Interviewer: The target is an XRE family transcriptional regulator from Chromobacterium, or possibly one domain of it: MKLNTMTAQERKALAEAAGTDHVYLYQCGAGLRKPSPDLCRRIVKADPRFLLSDLRPDIWDANTSVAVSSNDECMNSEVQS

The starting binder is a nanobody, numbered sequentially along its chain: QVQLQESGGGLVQPGGSLRLSCAASGSISNIYLNGWYRQTPGNQRELVATISMNGYEDYADSLKGRFTISRENAENTVYLQMNSLKPEDTAIYYCKYIIFDSSGGLPTYWGQGTQVTVSS

Here is the predicted structure of the unmutated complex.
């Protein structure tokens, strides 16, 4: 999920759930601001359709997402930081 | 389509507790967010607490530790437990639901409000 694909209604709902301002979220989605690491964590906690790597790819790469073994067990060999 | 009914308000002494309830009726799909707000005459409605679709809770800074939001999904009911009440908590309390609709929107529904009065 990306901030820049949200409607105004969706941004207002997310801002409320994450304890932030909807104008600030608009500015983050437009590339005018970068959400802080703390805000990114609150967004993901409030709306699990977001990934930390989608919000700040300069801080979290896609490999910092929780690795999910959907088949057998192969553990931990894919987890990279 | 969705109607909200708040209950549990009333008169309480300072230091007391109240538990507000807000039950939703009608056809209701997945809930995106529940919230509680309050308003005094002549002022804007202010946020008290929210609970997200996966249970993440957020509170107004001044109320953290005294108020607790919770949700009973089986009954489509959200609660606000208010402890250590002070005269400045006197307000009309409104519940809010934000719900996923079938057209991909997030419509907002408000309750009628319930009066909480903390008299010194």
């Amino acid at each position: 999920m990306k901030l820049n694909t949200m409607t105004a209604q969706e941004r207002k709902a997310l801002a409320e759930a994450a304890g932030t301002d909807h104008v600030y979220l608009y500015q983050c989605g437009a590339g005018l601001r970068k959400p802080s690491p703390d805000l990114c964590r609150r967004i993901v906690k409030a709306d699990p359709r977001f990934l930390l790597s989608d919000l700040r790819p300069d801080i979290w790469d896609a490999n910092t997402s929780v690795a999910v073994s959907s088949n057998d067990e192969c553990m931990n060999s894919e987890v990279q930081s | 389509q969705v109607q909200l009914q708040e209950s549990g308000g009333g008169l309480v002494q300072p230091g007391g507790s109240l538990r507000l309830s807000c039950a939703a009726s009608g056809s209701i799909s997945n809930i995106y967010l529940n919230g509680w707000y309050r308003q005094t005459p002549g002022n804007q409605r202010e946020l008290v607490a929210t609970i997200s679709m996966n249970g993440y809770e957020d509170y107004a800074d001044s109320l953290k530790g005294r108020f607790t939001i919770s949700r009973e999904n089986a009954e489509n009911t959200v609660y606000l437990q208010m402890n250590s009440l002070k005269p400045e908590d006197t307000a009309i309390y409104y519940c809010k639901y934000i719900i996923f609709d079938s057209s991909g929107g997030l419509p907002t529904y408000w309750g009628q409000g319930t009066q909480v009065t903390v008299s010194s």

What does the site look like?

Designer: It spans the target's helical stretches from Q9 to A18 and R42 to A46, plus loop residues D47 to R49. The binder's Y32 lies against A13, L14 and D47, its CDR2 meets K45 to P48, and its Y37 and K96 engage E16. All structures and outcomes here come from computation, not measurement.

Interviewer: Does P107Q, in CDR3, push affinity up or down?

Designer: Up, the prediction says. Both proline and glutamine only graze the target's Q9. Elsewhere, the binder's T50 gains a hydrogen bond to the E16 backbone, while L33 loses packing on E16 and L106 on Q9. The benefit may be indirect, through a more flexible loop. This becomes the baseline.

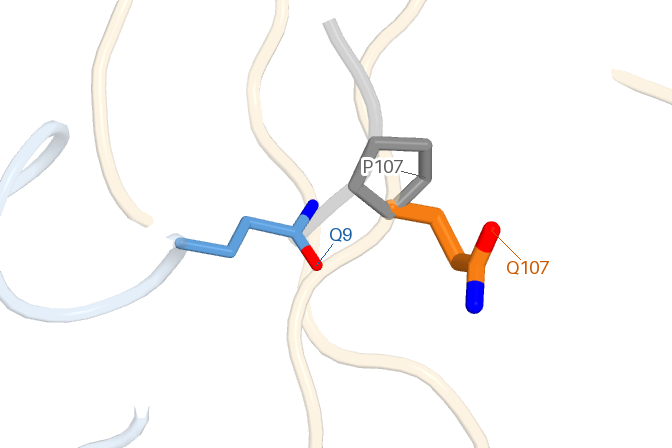
P107Q beside Q9, with the old side chain gray, the new one orange and target residues blue. In every panel, a dashed line is a polar contact in that particular model; some don't hold up in repeat predictions, and the text doesn't count them.

Interviewer: Verdict on L33P, in CDR1?

Designer: Predicted to be very detrimental. Leucine rests against the target's A17, and with proline no reliable pose emerges. Proline removes a backbone NH and restricts the chain, which may distort CDR1.

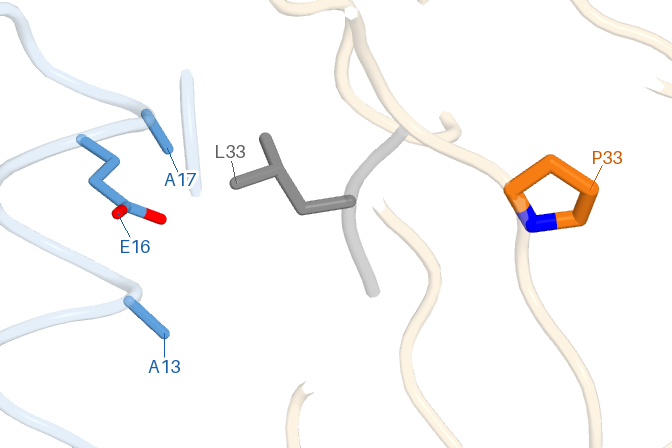
L33P overlaid on the baseline pose, near target A13, E16 and A17.

Interviewer: Tag the L33V candidate: better, worse or tie?

Designer: Worse, as modelled. Valine still reaches A17, but the binder's S52 loses its hydrogen bond to the target's A46 backbone. The shorter side chain may seat the binder differently.

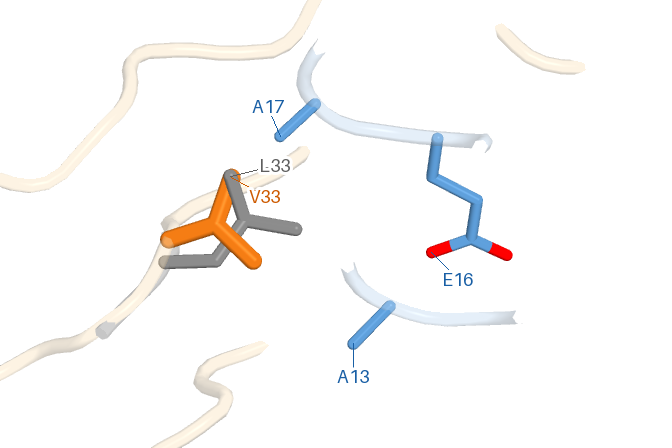
L33V with target A13, E16 and A17.

Interviewer: Quick check on N54G with T108P: gain, loss or wash?

Designer: A large predicted loss, with no dependable pose. In the baseline, N54 in CDR2 leans on the target's P48, and T108 in CDR3 brushes Q9. This candidate can't separate the two substitutions.

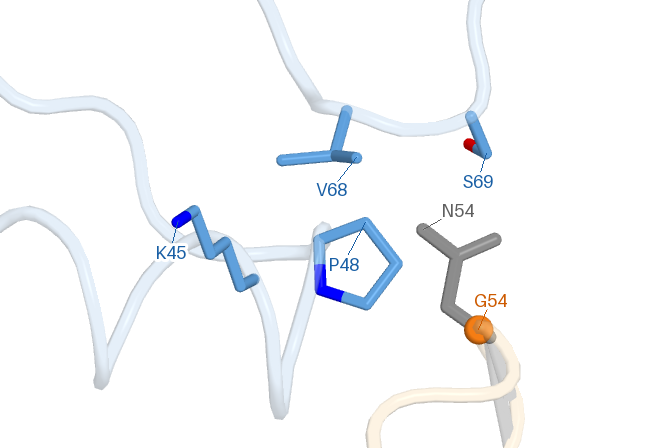
N54G overlaid on the baseline pose, near target K45, P48, V68 and S69.

Interviewer: After Y56F and K96F together, does the binder bind more or less avidly?

Designer: Far less avidly, by prediction, and in a different pose. Position 56 in CDR2 gives up its packing on the target's K45 and A46. Position 96 in CDR3 trades its salt bridge with E16 for a faint touch on P48. Losing that charge pair could matter, but neither substitution is isolated.

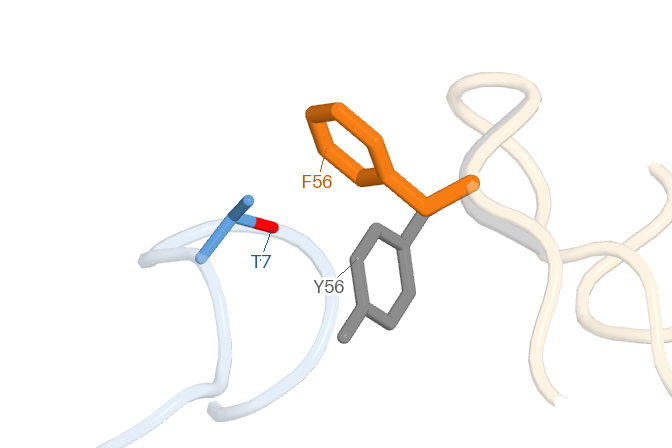
Y56F with target T7, the old binder overlaid on the new pose.

Interviewer: Does Y56L move affinity up or down?

Designer: Sharply down, in the model. Leucine keeps the contacts with K45 and A46 and adds R42, while the binder's L33 regains E16. However, S52 loses its bond to the A46 backbone and M53 comes off D47. Tyrosine's broad ring may hold CDR2 in place better.

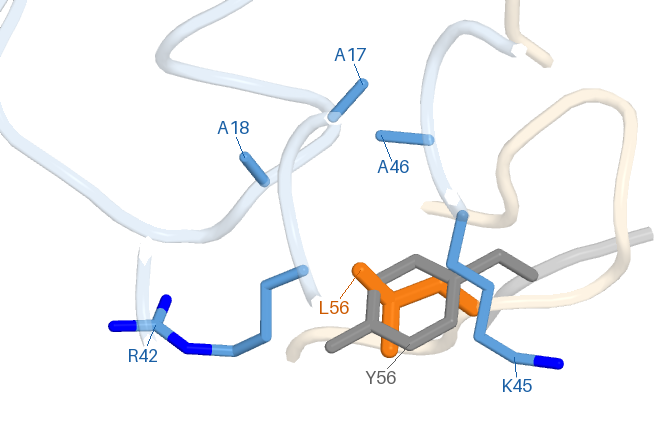
Y56L among target A17, A18, R42, K45 and A46.

Interviewer: Your verdict on T108N?

Designer: Strongly detrimental in the prediction, with no convincing pose. Threonine hardly meets the target's Q9, so contacts don't explain it. The proline at 108 could likewise have been enough to sink the earlier pair.

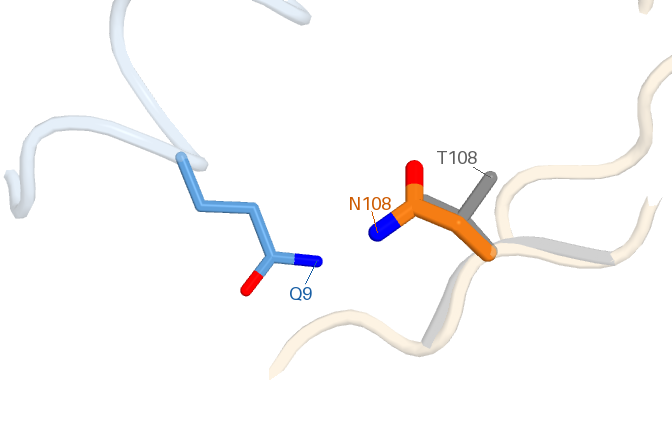
T108N overlaid on the baseline pose, near target Q9.

Interviewer: Is L33I better, worse or a tie?

Designer: Predicted to be far worse. Leucine's fit against A17 gives way to an uncertain pose. Isoleucine is the same size but, like valine, branches next to the backbone, so shape seems to matter beyond hydrophobicity.

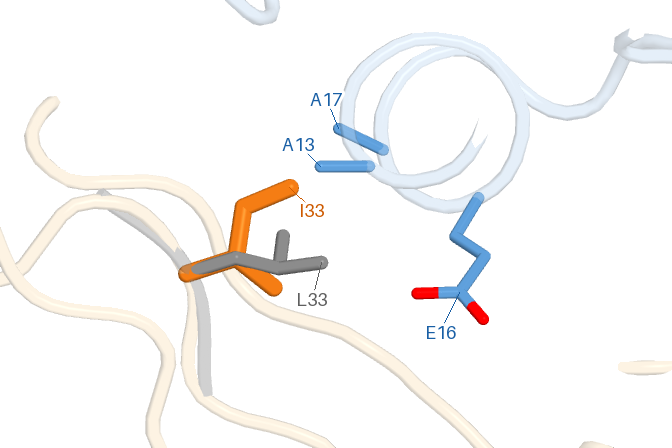
L33I overlaid on the baseline pose, near target A13, E16 and A17.

Interviewer: Y32I, in CDR1: gain, loss or wash?

Designer: A heavy computed loss, leaving no trustworthy pose. Tyrosine lies against the target's A13 and D47 and hydrogen-bonds to D47. Isoleucine offers neither the flat ring nor the hydroxyl.

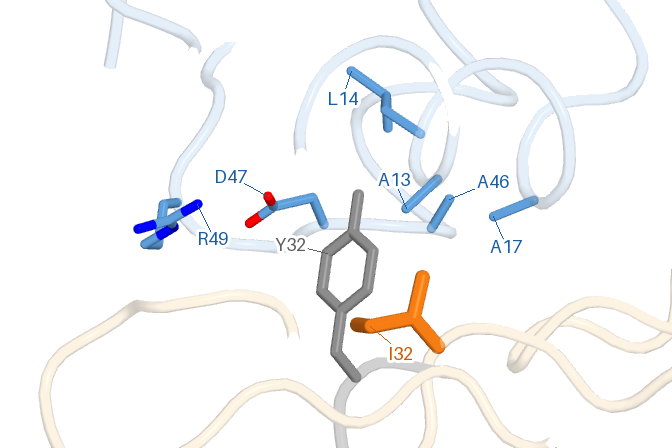
Y32I among target A13, L14, A17, A46, D47 and R49.

Interviewer: With F100D, in CDR3, is binding more or less avid?

Designer: Much less avid, the model suggests, and the pose is unresolved. Phenylalanine packs against the target's R49. Aspartate could in principle pair with that charge, but the arginine seems better served by a broad aromatic face.

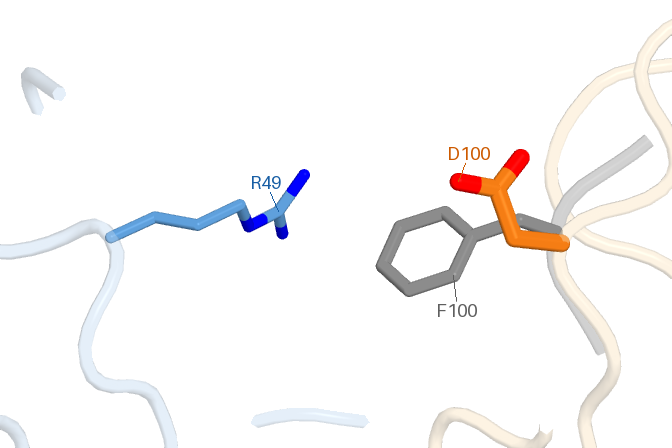
F100D overlaid on the baseline pose, near target R49.

Interviewer: Which way does D58N push affinity?

Designer: Up, as computed. The CDR2 aspartate only skims the target's E16, A17 and G19. Asparagine hydrogen-bonds to the E16 backbone, and the binder's Y37 now packs against E16. An amide can donate to a carbonyl where a carboxylate cannot, and dropping the charge may ease repulsion from E16. The baseline now carries P107Q and D58N.

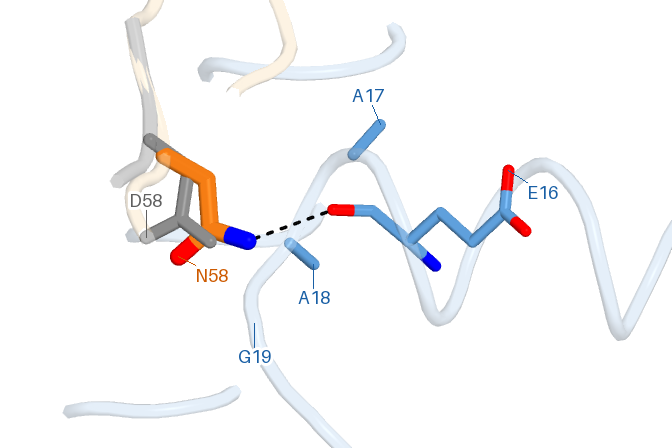
D58N beside target E16, A17, A18 and G19.

Interviewer: And the verdict on Y32D?

Designer: Highly detrimental, by prediction, with no settled pose. Aspartate gives up the ring against A13 and the hydrogen bond to D47, and would bring a like charge near D47.

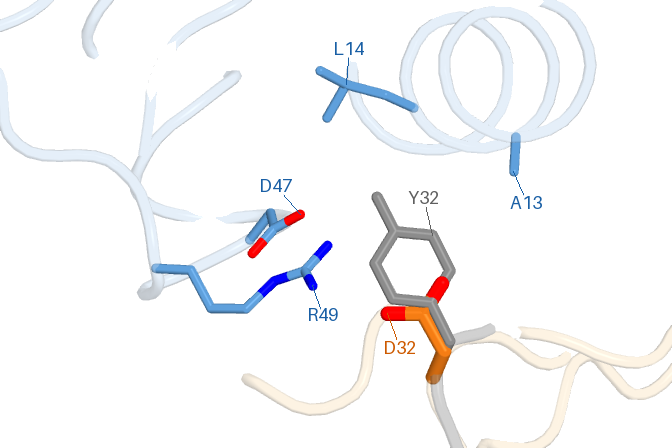
Y32D overlaid on the baseline pose, near target A13, L14, D47 and R49.

Interviewer: How would you tag T50S, in CDR2: better, worse or tie?

Designer: Worse, in the model. Serine keeps the hydrogen bond to the target's E16 backbone but loses the packing on that residue. Threonine's methyl group probably supplies that fit.

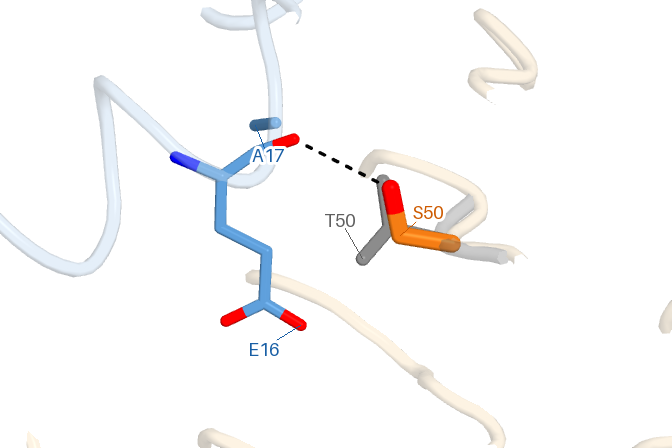
T50S with target E16 and A17.

Interviewer: Y32I on the current baseline: gain, loss or wash?

Designer: Again a large predicted loss, without a credible pose. N58 evidently can't make up for tyrosine's hold on the target's A13 and D47.

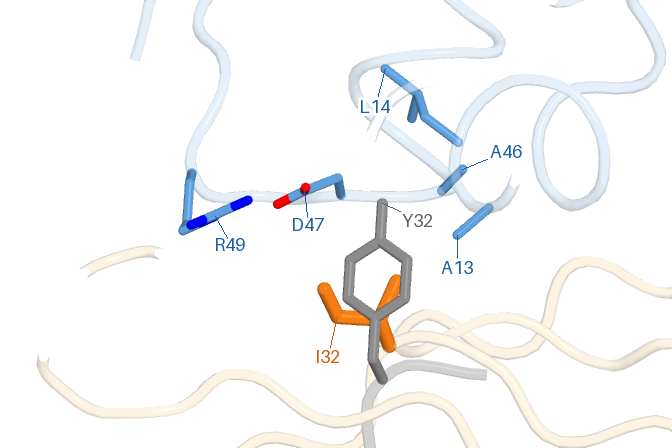
Y32I among target A13, L14, A46, D47 and R49.

Interviewer: After F100P, more avid or less?

Designer: Less avid, the prediction says. Proline makes no lasting contact where phenylalanine met R49. The binder's Y37 also loses packing on E16, and M53 on D47. As with aspartate, the missing ring is a plausible cause.

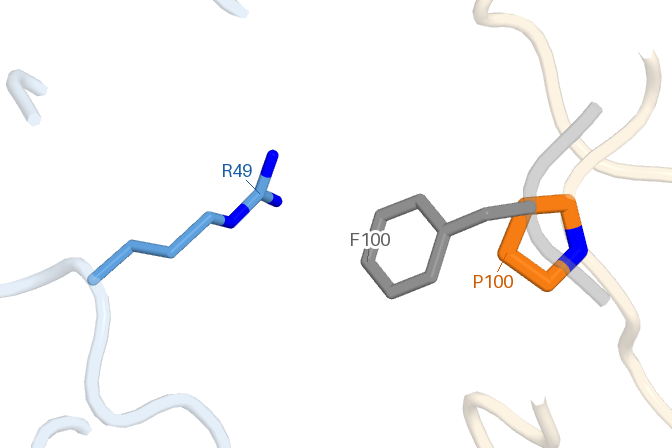
F100P beside target R49.

Interviewer: Does Y56V take affinity up or down?

Designer: A long way down, as modelled. Tyrosine covers the target's R42, K45 and A46, whereas valine reaches only K45. The binder's N58 gains a hydrogen bond to the A17 backbone and T108 one to Q9, while L106 loses its own to Q9. The new bonds apparently don't replace the ring.

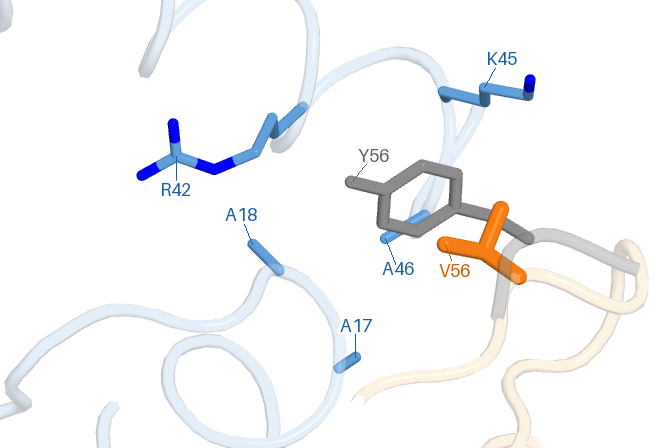
Y56V among target A17, A18, R42, K45 and A46.

Interviewer: Verdict on N34M with N54G?

Designer: Beneficial, by prediction, and both are kept. Position 34 in CDR1 has no consistent target contact before or after. Position 54 swaps packing on P48 for backbone hydrogen bonds to K45 and A46, perhaps because glycine lets the loop turn closer. The binder's Y32 adds packing on L14, L33 on E16 and Y56 on A18. Meanwhile Y37 and T50 stop packing on E16, and T50 loses its hydrogen bond. Neither substitution can take sole credit.

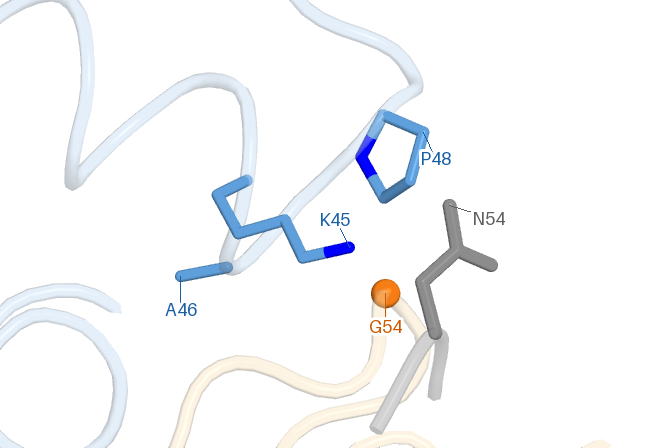
N54G with target K45, A46 and P48.

Interviewer: Which design comes out best overall?

Designer: That candidate, carrying N34M, N54G, D58N and P107Q. Its modelled interface is confident, and it is predicted to be far better than the start. Its sequence is: QVQLQESGGGLVQPGGSLRLSCAASGSISNIYLMGWYRQTPGNQRELVATISMGGYENYADSLKGRFTISRENAENTVYLQMNSLKPEDTAIYYCKYIIFDSSGGLQTYWGQGTQVTVSS

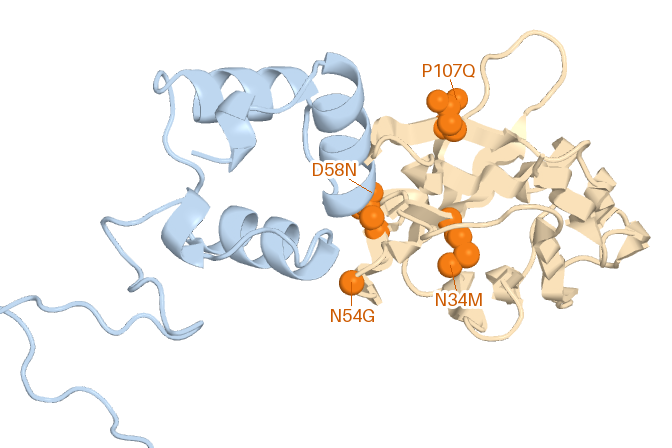
The final complex, target pale blue and binder pale orange, with side chains that differ from the start as orange spheres.

Interviewer: So what does this target want from a binder?

Designer: The predictions favor aromatics at three binder positions: Y32 across A13, L14 and D47, Y56 over A18, R42, K45 and A46, and F100 against R49. They favor leucine at 33 against A17. The target's E16 is met by K96's positive charge, Y37's hydroxyl and a neutral donor at 58 for its backbone. Around K45 to P48, they favor a close-fitting CDR2, with S52 bonding to the A46 backbone, M53 against D47 and P48, and glycine at 54, at least alongside M34. In CDR3, L106 holds Q9 and E10, and glutamine is preferred to proline at 107.

They disfavor aliphatic or acidic replacements for those aromatics, proline or beta-branching at 33, and a negative charge at 58. Trimming T50 to serine also fares worse, and T108 is best left alone despite how little it touches the target.